# Substitutions in an antibody Fv against a (2Fe-2S)-binding protein

The target is a (2Fe-2S)-binding protein from Sphingomonadaceae.

Target sequence: MGSADHIAEGQASVHAVGGWQVLLTRHEDAIVAVNDRCTHAAARLSTGRIRRGALMCPLHGARFDLADGHCIGGAYPALRRFPVRESDGVVEVAVPATPPGMDEMPVDH

Starting Fv, numbered sequentially along each chain: VH: EVQLQQSGPELVKPGASVKMSCKASGYTPKLHYDHWVKQKPGQGLEWIGYIFPTKGIIKYNEKFKGKATLTSDKSSSTAYMELSSLASEDSAVYYCARLNYQIGISYWGQGTLVTVSA VL: NIMMTQSPSSLAVSAGEKVTMSCKSSQSLFDENVGFDALAWYQQKPGQSPKLLIYWASLRDSGVPDRFTGSGSGTDFTLTISSVQAEDLAVYYCHQSYDGDTFGGGTKLEIK

This is the structural model for those sequences.
């Protein structure tokens, strides 16, 4: 959990929550929380770019719509998302009680 | 802080159409779903459909396809529902409700009463 | 089409008592893309619009007293009020958003 004032449009930050690597950003003024793992090759999405509401994987340029996590063009599975809320300047993210498995964690390339 | 203000009550004749509005005031994220819900007097909640303006997606409960038409105006933060071919079973309170991304339906309008009478 | 069944349809209890009500879905509401069940609970007091209590089966909305607890998973869900107060007089609805949207029939809570 943390201050929402540091989460701006087009800027990604990563937070460790319950073993999960959670990428936070703002899209159309809403906080969005997704797993920091590209569904193509498990690259860290937080090292990529955000352009026109899409999160771009740094490895092969796969693009994911921040509105719903779906891969634009449909080539790869949607990003895993986490429940998130913003209240009184505080961001709260809910993650599963079970820690992530290896197939749910990003891989350094 | 966010308030959904719905248009006033409607008294209409069978066969007519009515278009009601739901305007958000206060600060609200543009990433949201606008739901519409029917409630007959003394009865439960019945989902009509939603509109997701960001992607232009509209989903209807099959029961209301052909009866309800959902639209929105992003520049005024206003959602609309039109009910056509009104009959007595359409007499109800109709709620608009806004789901802000990844929470439940957090904000509800006050309801619009539609009364269909000859 | 997912059916939602709530029980009991009504109940009456004295203030201070624990209340438990059930919501069952015709298929699993677990959303693998989120890791939670797409189930919410709403409270509707007489003459008022519904109010969100619980989302994702167990997460309490802001300002909701901690006497309200959502639990369960898959197809079986429970709303518990640990010590009922007079202002809890309402109808309680569960709602699935996994595939389409469906409200349960409601559980009417009365305070003796």
């Amino acid at each position: 959990m943390g201050s929402a004032d540091h989460i701006a449009e087009g800027q990604a930050s990563v937070h460790a929550v319950g073993g999960w690597q959670v990428l936070l950003t703002r899209h159309e003024d809403a906080i969005v929380a997704v797993n920091d793992r590209c569904t193509h090759a498990a690259a860290r999405l937080s090292t990529g770019r955000i352009r026109r509401g899409a999160l771009m994987c740094p490895l092969h340029g796969a693009r994911f719509d921040l509105a719903d996590g779906h891969c634009i063009g449909g080539a790869y599975p949607a990003l895993r998302r986490f429940p998130v809320r913003e209240s009184d300047g505080v961001v709260e993210v809910a993650v599963p009680a079970t820690p992530p498995g290896m197939d749910e964690m990003p891989v350094d390339h | 802080e966010v308030q959904l203000q719905q248009s006033g009550p409607e008294l209409v004749k069978p066969g007519a159409s009515v278009k009601m509005s739901c305007k958000a005031s206060g600060y609200t994220p543009k990433l949201h779903y606008d739901h519409w819900v029917k409630q007959k007097p003394g009865q439960g909640l019945e989902w009509i459909g939603y509109i997701f303006p960001t992607k232009g997606i509209i989903k209807y409960n099959e029961k209301f396809k052909g009866k309800a038409t959902l639209t929105s105006d992003k520049s005024s933060s206003t959602a609309y529902m039109e009910l056509s071919s009104l009959a007595s079973e359409d007499s109800a309170v109709y709620y608009c409700a806004r789901l802000n991304y990844q929470i439940g339906i957090s904000y509800w309008g006050q309801g619009t009463l539609v009364t269909v009478s000859a | 089409n997912i059916m939602m069944t709530q029980s009991p349809s009504s109940l009456a209890v004295s203030a201070g008592e624990k209340v438990t009500m059930s919501c069952k879905s015709s298929q699993s509401l677990f959303d693998e893309n989120v890791g939670f069940d797409a189930l919410a609970w709403y409270q509707q007091k007489p003459g008022q619009s519904p109010k969100l209590l619980i989302y994702w089966a167990s997460l309490r909305d802001s300002g909701v007293p901690d006497r309200f607890t959502g639990s369960g998973s898959g197809t079986d869900f429970t709303l518990t009020i640990s010590s009922v107060q007079a202002e809890d007089l309402a109808v309680y609805y569960c709602h699935q958003s996994y595939d389409g949207d469906t409200f349960g029939g409601g559980t009417k809570l009365e305070i003796k």

All structures and effects described here are predictions, and none rests on a binding measurement.

## VH L31E and VH K55L

Combining VH L31E with K55L is predicted to impair binding. In the parent, VH L31 packs against target H27, A30 and A67, while VH K55 forms salt bridges with target D65 and D68. The variant has no reliable pose, plausibly because it puts charge on a largely nonpolar patch and removes the aspartates' partner.

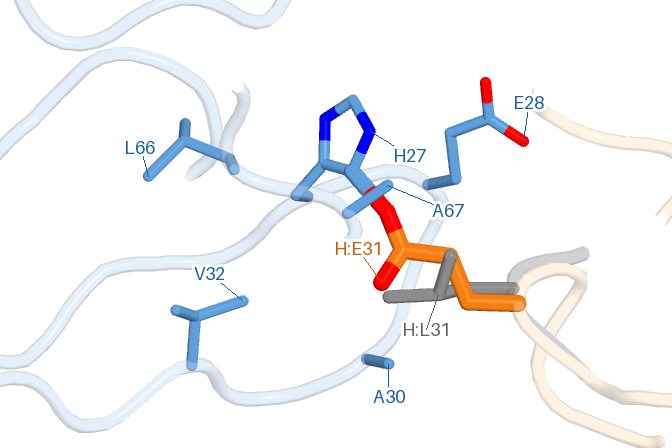
VH L31E near target H27, A30 and A67, with the old side chain gray, the new one orange and target residues blue. The close-ups each come from a single predicted structure, whose polar contacts are dashed; the description keeps to bonds found in a majority of the models.

## VH P29L and VL E32D

VH P29L with VL E32D is predicted to diminish binding. Leucine keeps proline's contacts with target D29 and A30, and either VL acid only grazes target R80. Elsewhere, VH T54 loses its hydrogen bond to target E28, VH K55 its packing on target D68, and VH Y101 its contact with target V32, suggesting a small shift in seating.

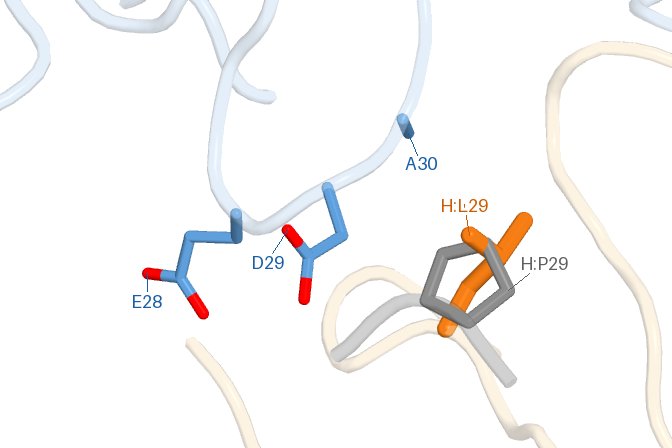
VH P29L beside target E28, D29 and A30.

## VH G104S and VL Y98L

The pairing of VH G104S and VL Y98L is predicted to boost binding. Neither position holds a steady target contact before or after, although VH Q102 now packs against target R81. The effect may be indirect, through the shape of the CDR3 loops. This variant becomes the parent.

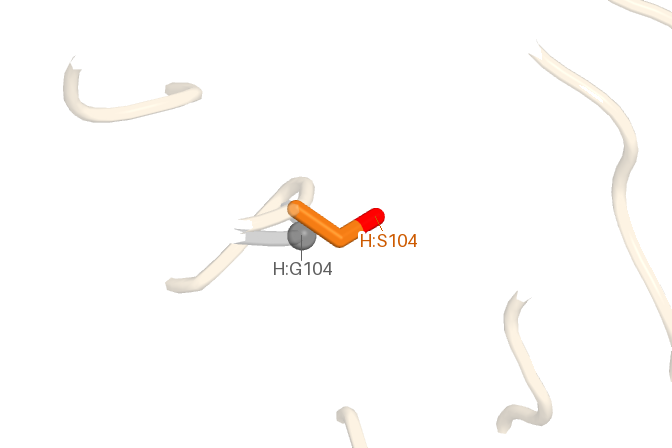
VH G104S, with no target residue near enough to draw.

## VH P29V and VH T54V

VH P29V plus T54V is predicted to be tolerated, with no clear change. VH V29 keeps target D29 but loses A30, and VH V54, lacking a hydroxyl, gives up the hydrogen bond to target E28. New packing of VH F52 on target A67 may compensate. The parent is retained.

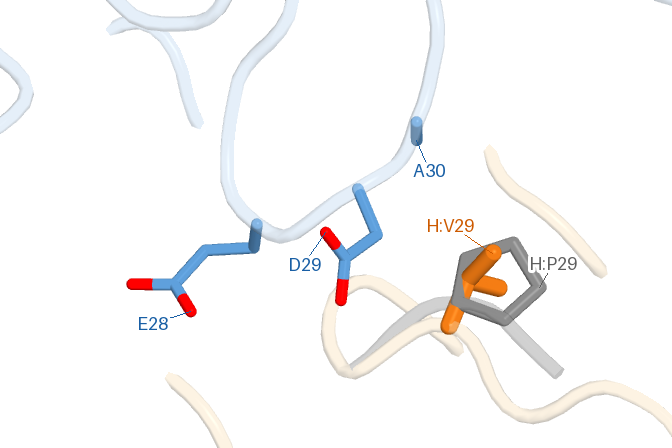
VH P29V next to target E28, D29 and A30.

## VH P29Y and VH Y101L

Together, VH P29Y and Y101L are predicted to be damaging. VH Y29 preserves the packing on target D29 and A30 and adds a hydrogen bond to target E86. Leucine at VH 101, however, only brushes target V32 and A67, where the aromatic ring packed. That loss may outweigh the new bond.

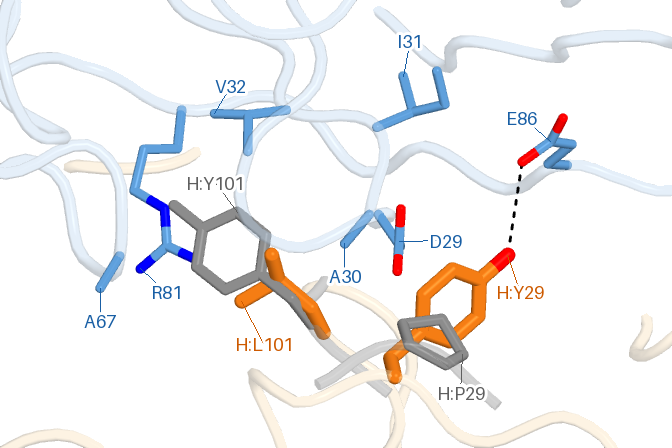
VH Y101L and P29Y among target D29, A30, V32, A67 and E86.

## VH F52I and VL V34N

A severe loss of binding is predicted for VH F52I with VL V34N, and no dependable pose emerges. The parent's VH F52 barely reaches target A67, whereas VL V34 packs on target P83. A polar amide probably suits that proline ring poorly, though F52 could also be supporting its own loop.

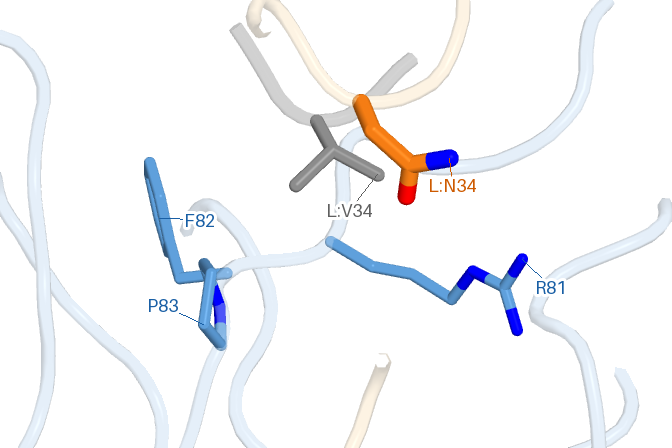
VL V34N alongside target R81, F82 and P83.

## VH Y101T and VL R60G

VH Y101T with VL R60G is predicted to leave binding about the same. Threonine gives up the packing on target V32 and A67, and VL 60 loses its backbone hydrogen bond to target R85. Meanwhile VH L31, F52 and I103 gain contacts with target H27, A67 and V84, respectively. The tyrosine thus seems dispensable when neighbours compensate, but the parent stays.

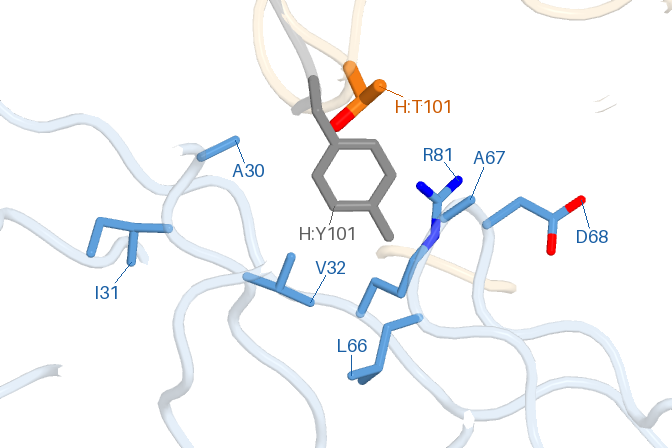
VH Y101T facing target V32, A67 and R81.

## VH L31R and VH K55E

VH L31R combined with K55E is predicted to impair binding sharply, leaving no convincing pose. Arginine brings charge and bulk to where leucine met target A30 and A67. Glutamate replaces the lysine that paired with target D65 and D68, so repulsion is likely.

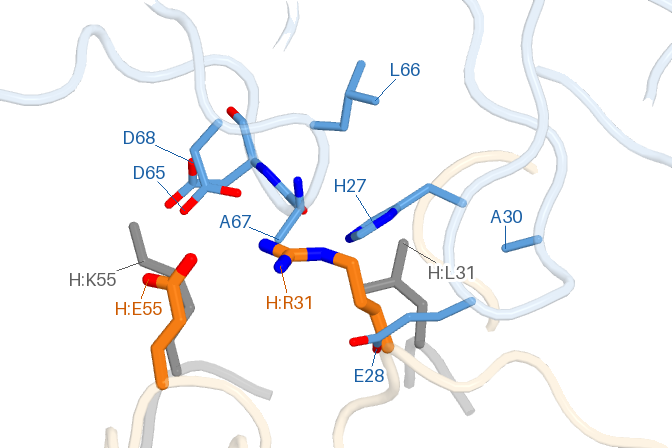
VH L31R and K55E, laid onto the parent's pose, near target A30, D65, A67 and D68.

## VH K30Y and VH Y101V

Binding is predicted to diminish with VH K30Y and Y101V. VH 30 trades its backbone hydrogen bond with target E28 for packing, and valine is apparently too short to keep tyrosine's hold on target V32 and A67. VH L31 gains target H27, but VH P29 and I103 lose target D29 and R85, so the losses extend beyond the substituted sites.

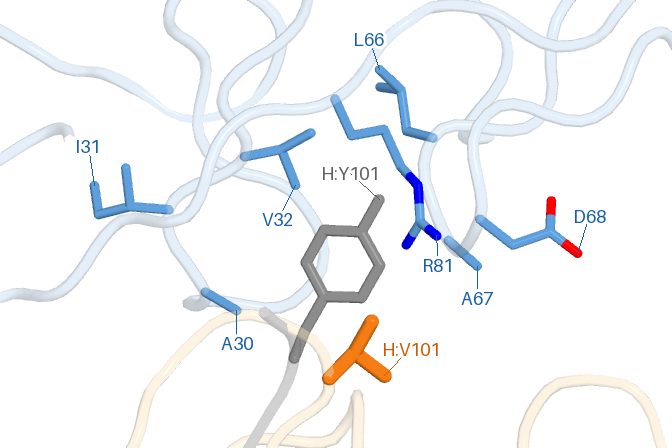
VH Y101V opposite target V32, A67 and R81.

## VL N33E and VL W56V

VL N33E with W56V is predicted to be damaging. Glutamate keeps the backbone hydrogen bond to target R81 and adds a salt bridge to it. Valine, though, scarcely touches target P83, which tryptophan covered. VL V34 also leaves that proline, and VL L59 loses target A94. An exposed ion pair probably cannot repay this lost nonpolar packing.

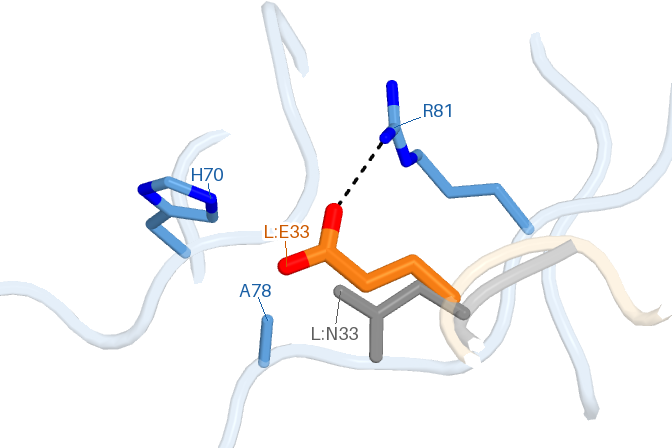
VL N33E near target H70, A78 and R81.

## VH T54S and VH Q102L

VH T54S plus Q102L is predicted to improve binding. Serine retains the hydroxyl and its hydrogen bond to target E28. Where glutamine packed only on target R81, leucine spans R81, F82 and P83, a good match for a nonpolar side chain and the likelier source of the gain. VH L31 also picks up target H27, and VH Y101 target R81 and V84. Both substitutions carry forward.

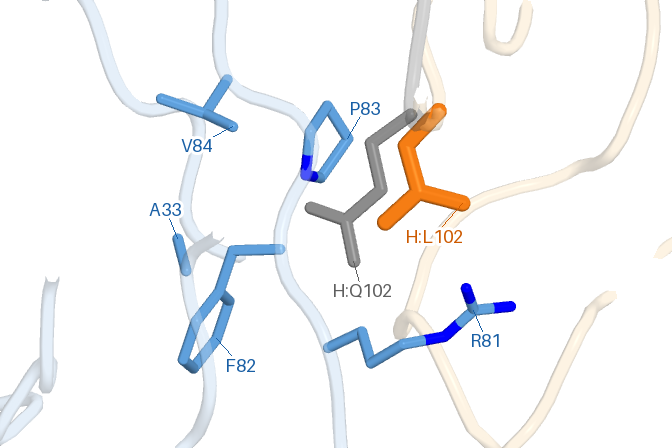
VH Q102L against target R81, F82, P83 and V84.

## VL Y55W and VL L59V

VL Y55W with L59V is predicted to diminish binding greatly. Tryptophan at this framework position packs on target P83 and R85, where tyrosine only skimmed R85, but the shorter VL V59 loses target A94. That lost contact or crowding by the larger ring may contribute, though the contacts do not explain so large a drop.

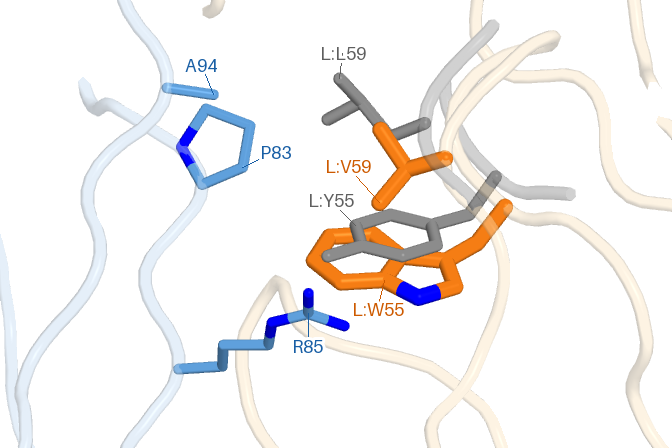
VL Y55W and L59V around target P83, R85 and A94.

## VH L31D and VL Y55E

Introducing VH L31D and VL Y55E is predicted to be highly damaging, and the pose becomes uncertain. VH L31 had packed on target H27, A30 and A67 and made a backbone hydrogen bond with target E28, while VL Y55 hardly met target R85. All three charged replacements of L31 accompany a lost pose, suggesting a nonpolar site, although each came with a second substitution.

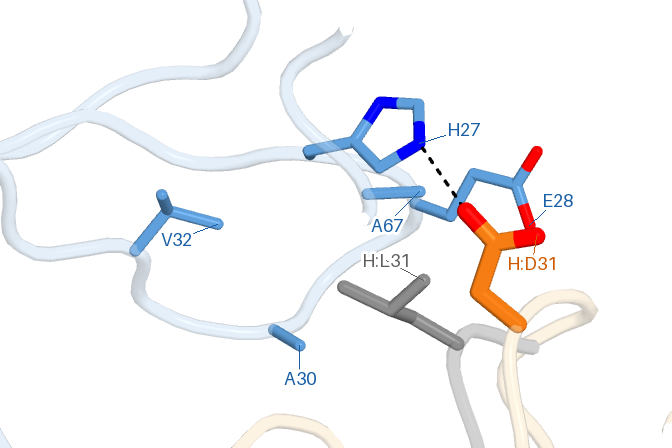
VH L31D amid target H27, E28, A30 and A67.

## VH S54Y and VH I103A

VH S54Y with I103A is predicted to be advantageous. Tyrosine exchanges serine's hydrogen bond to target E28 for one to target H27, and its ring packs on target E28 and A67. Alanine gives up packing on target R85, but VH L102 gains a backbone hydrogen bond with target V84, perhaps because the loop can settle closer. Some contacts go, including that of VH Y101 with target V32. This variant is the new parent.

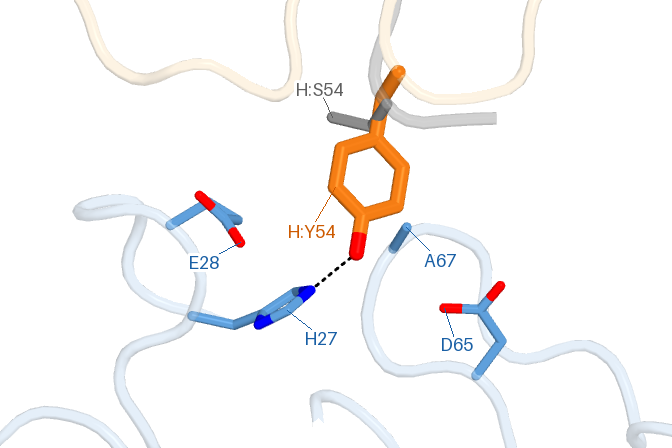
VH S54Y beside target H27, E28, D65 and A67.

## VH Y101L and VH A103I

VH Y101L with A103I is predicted to impair binding. Neither tyrosine nor leucine at VH 101 makes more than glancing contact here. Isoleucine regains target R85, and VL D61 forms a salt bridge with that arginine, but VH L102 loses target F82 and P83. Bulk at VH 103 may lift its neighbour away. The parent is kept.

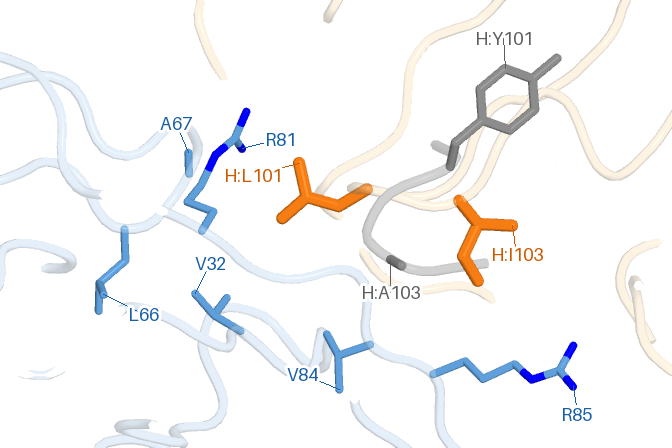
VH Y101L and A103I near target V32, A67, V84 and R85, with the parent laid onto the new pose.

## The resulting design and what the target favors

The best design carries VH T54Y, Q102L, I103A and G104S with VL Y98L. It is predicted to bind far better than the starting Fv, with a confidently modelled interface.

Final sequence: VH: EVQLQQSGPELVKPGASVKMSCKASGYTPKLHYDHWVKQKPGQGLEWIGYIFPYKGIIKYNEKFKGKATLTSDKSSSTAYMELSSLASEDSAVYYCARLNYLASISYWGQGTLVTVSA VL: NIMMTQSPSSLAVSAGEKVTMSCKSSQSLFDENVGFDALAWYQQKPGQSPKLLIYWASLRDSGVPDRFTGSGSGTDFTLTISSVQAEDLAVYYCHQSLDGDTFGGGTKLEIK

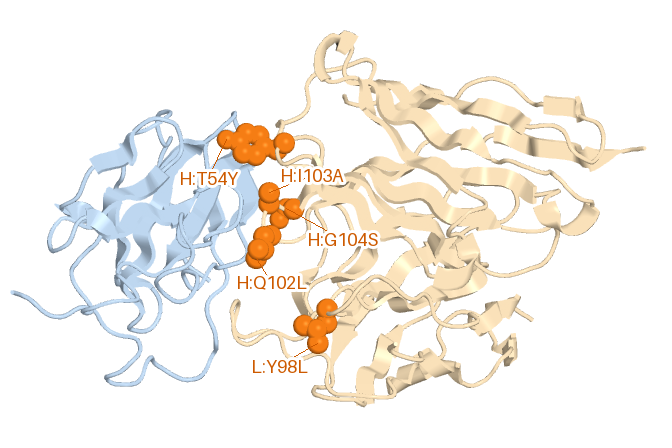
The whole final complex, target pale blue and binder pale orange, with side chains that differ from the start as orange spheres.

The predictions favor covering two target patches, though paired substitutions leave individual contributions inferred. Around target H27 to A30 and A67, they favor leucine at VH 31, a hydrogen-bonding aromatic at VH 54, and lysine at VH 55 to meet target D65 and D68. VH Y27 and the backbone of VH K30 add hydrogen bonds to target D29 and E28.

Around target P83 and A94, they favor nonpolar side chains: VH L102 and VL V34, F36, W56 and L59. Small residues suit VH 103 and 104, where the serine now hydrogen-bonds to the backbone of target V84 and packs on R85. Backbone hydrogen bonds from VL N33 and R60 secure target R81 and R85.

The predictions argue against charge at VH 31, losing the positive charge at VH 55, and polar or smaller replacements around target P83 and A94, even when a new salt bridge comes with them.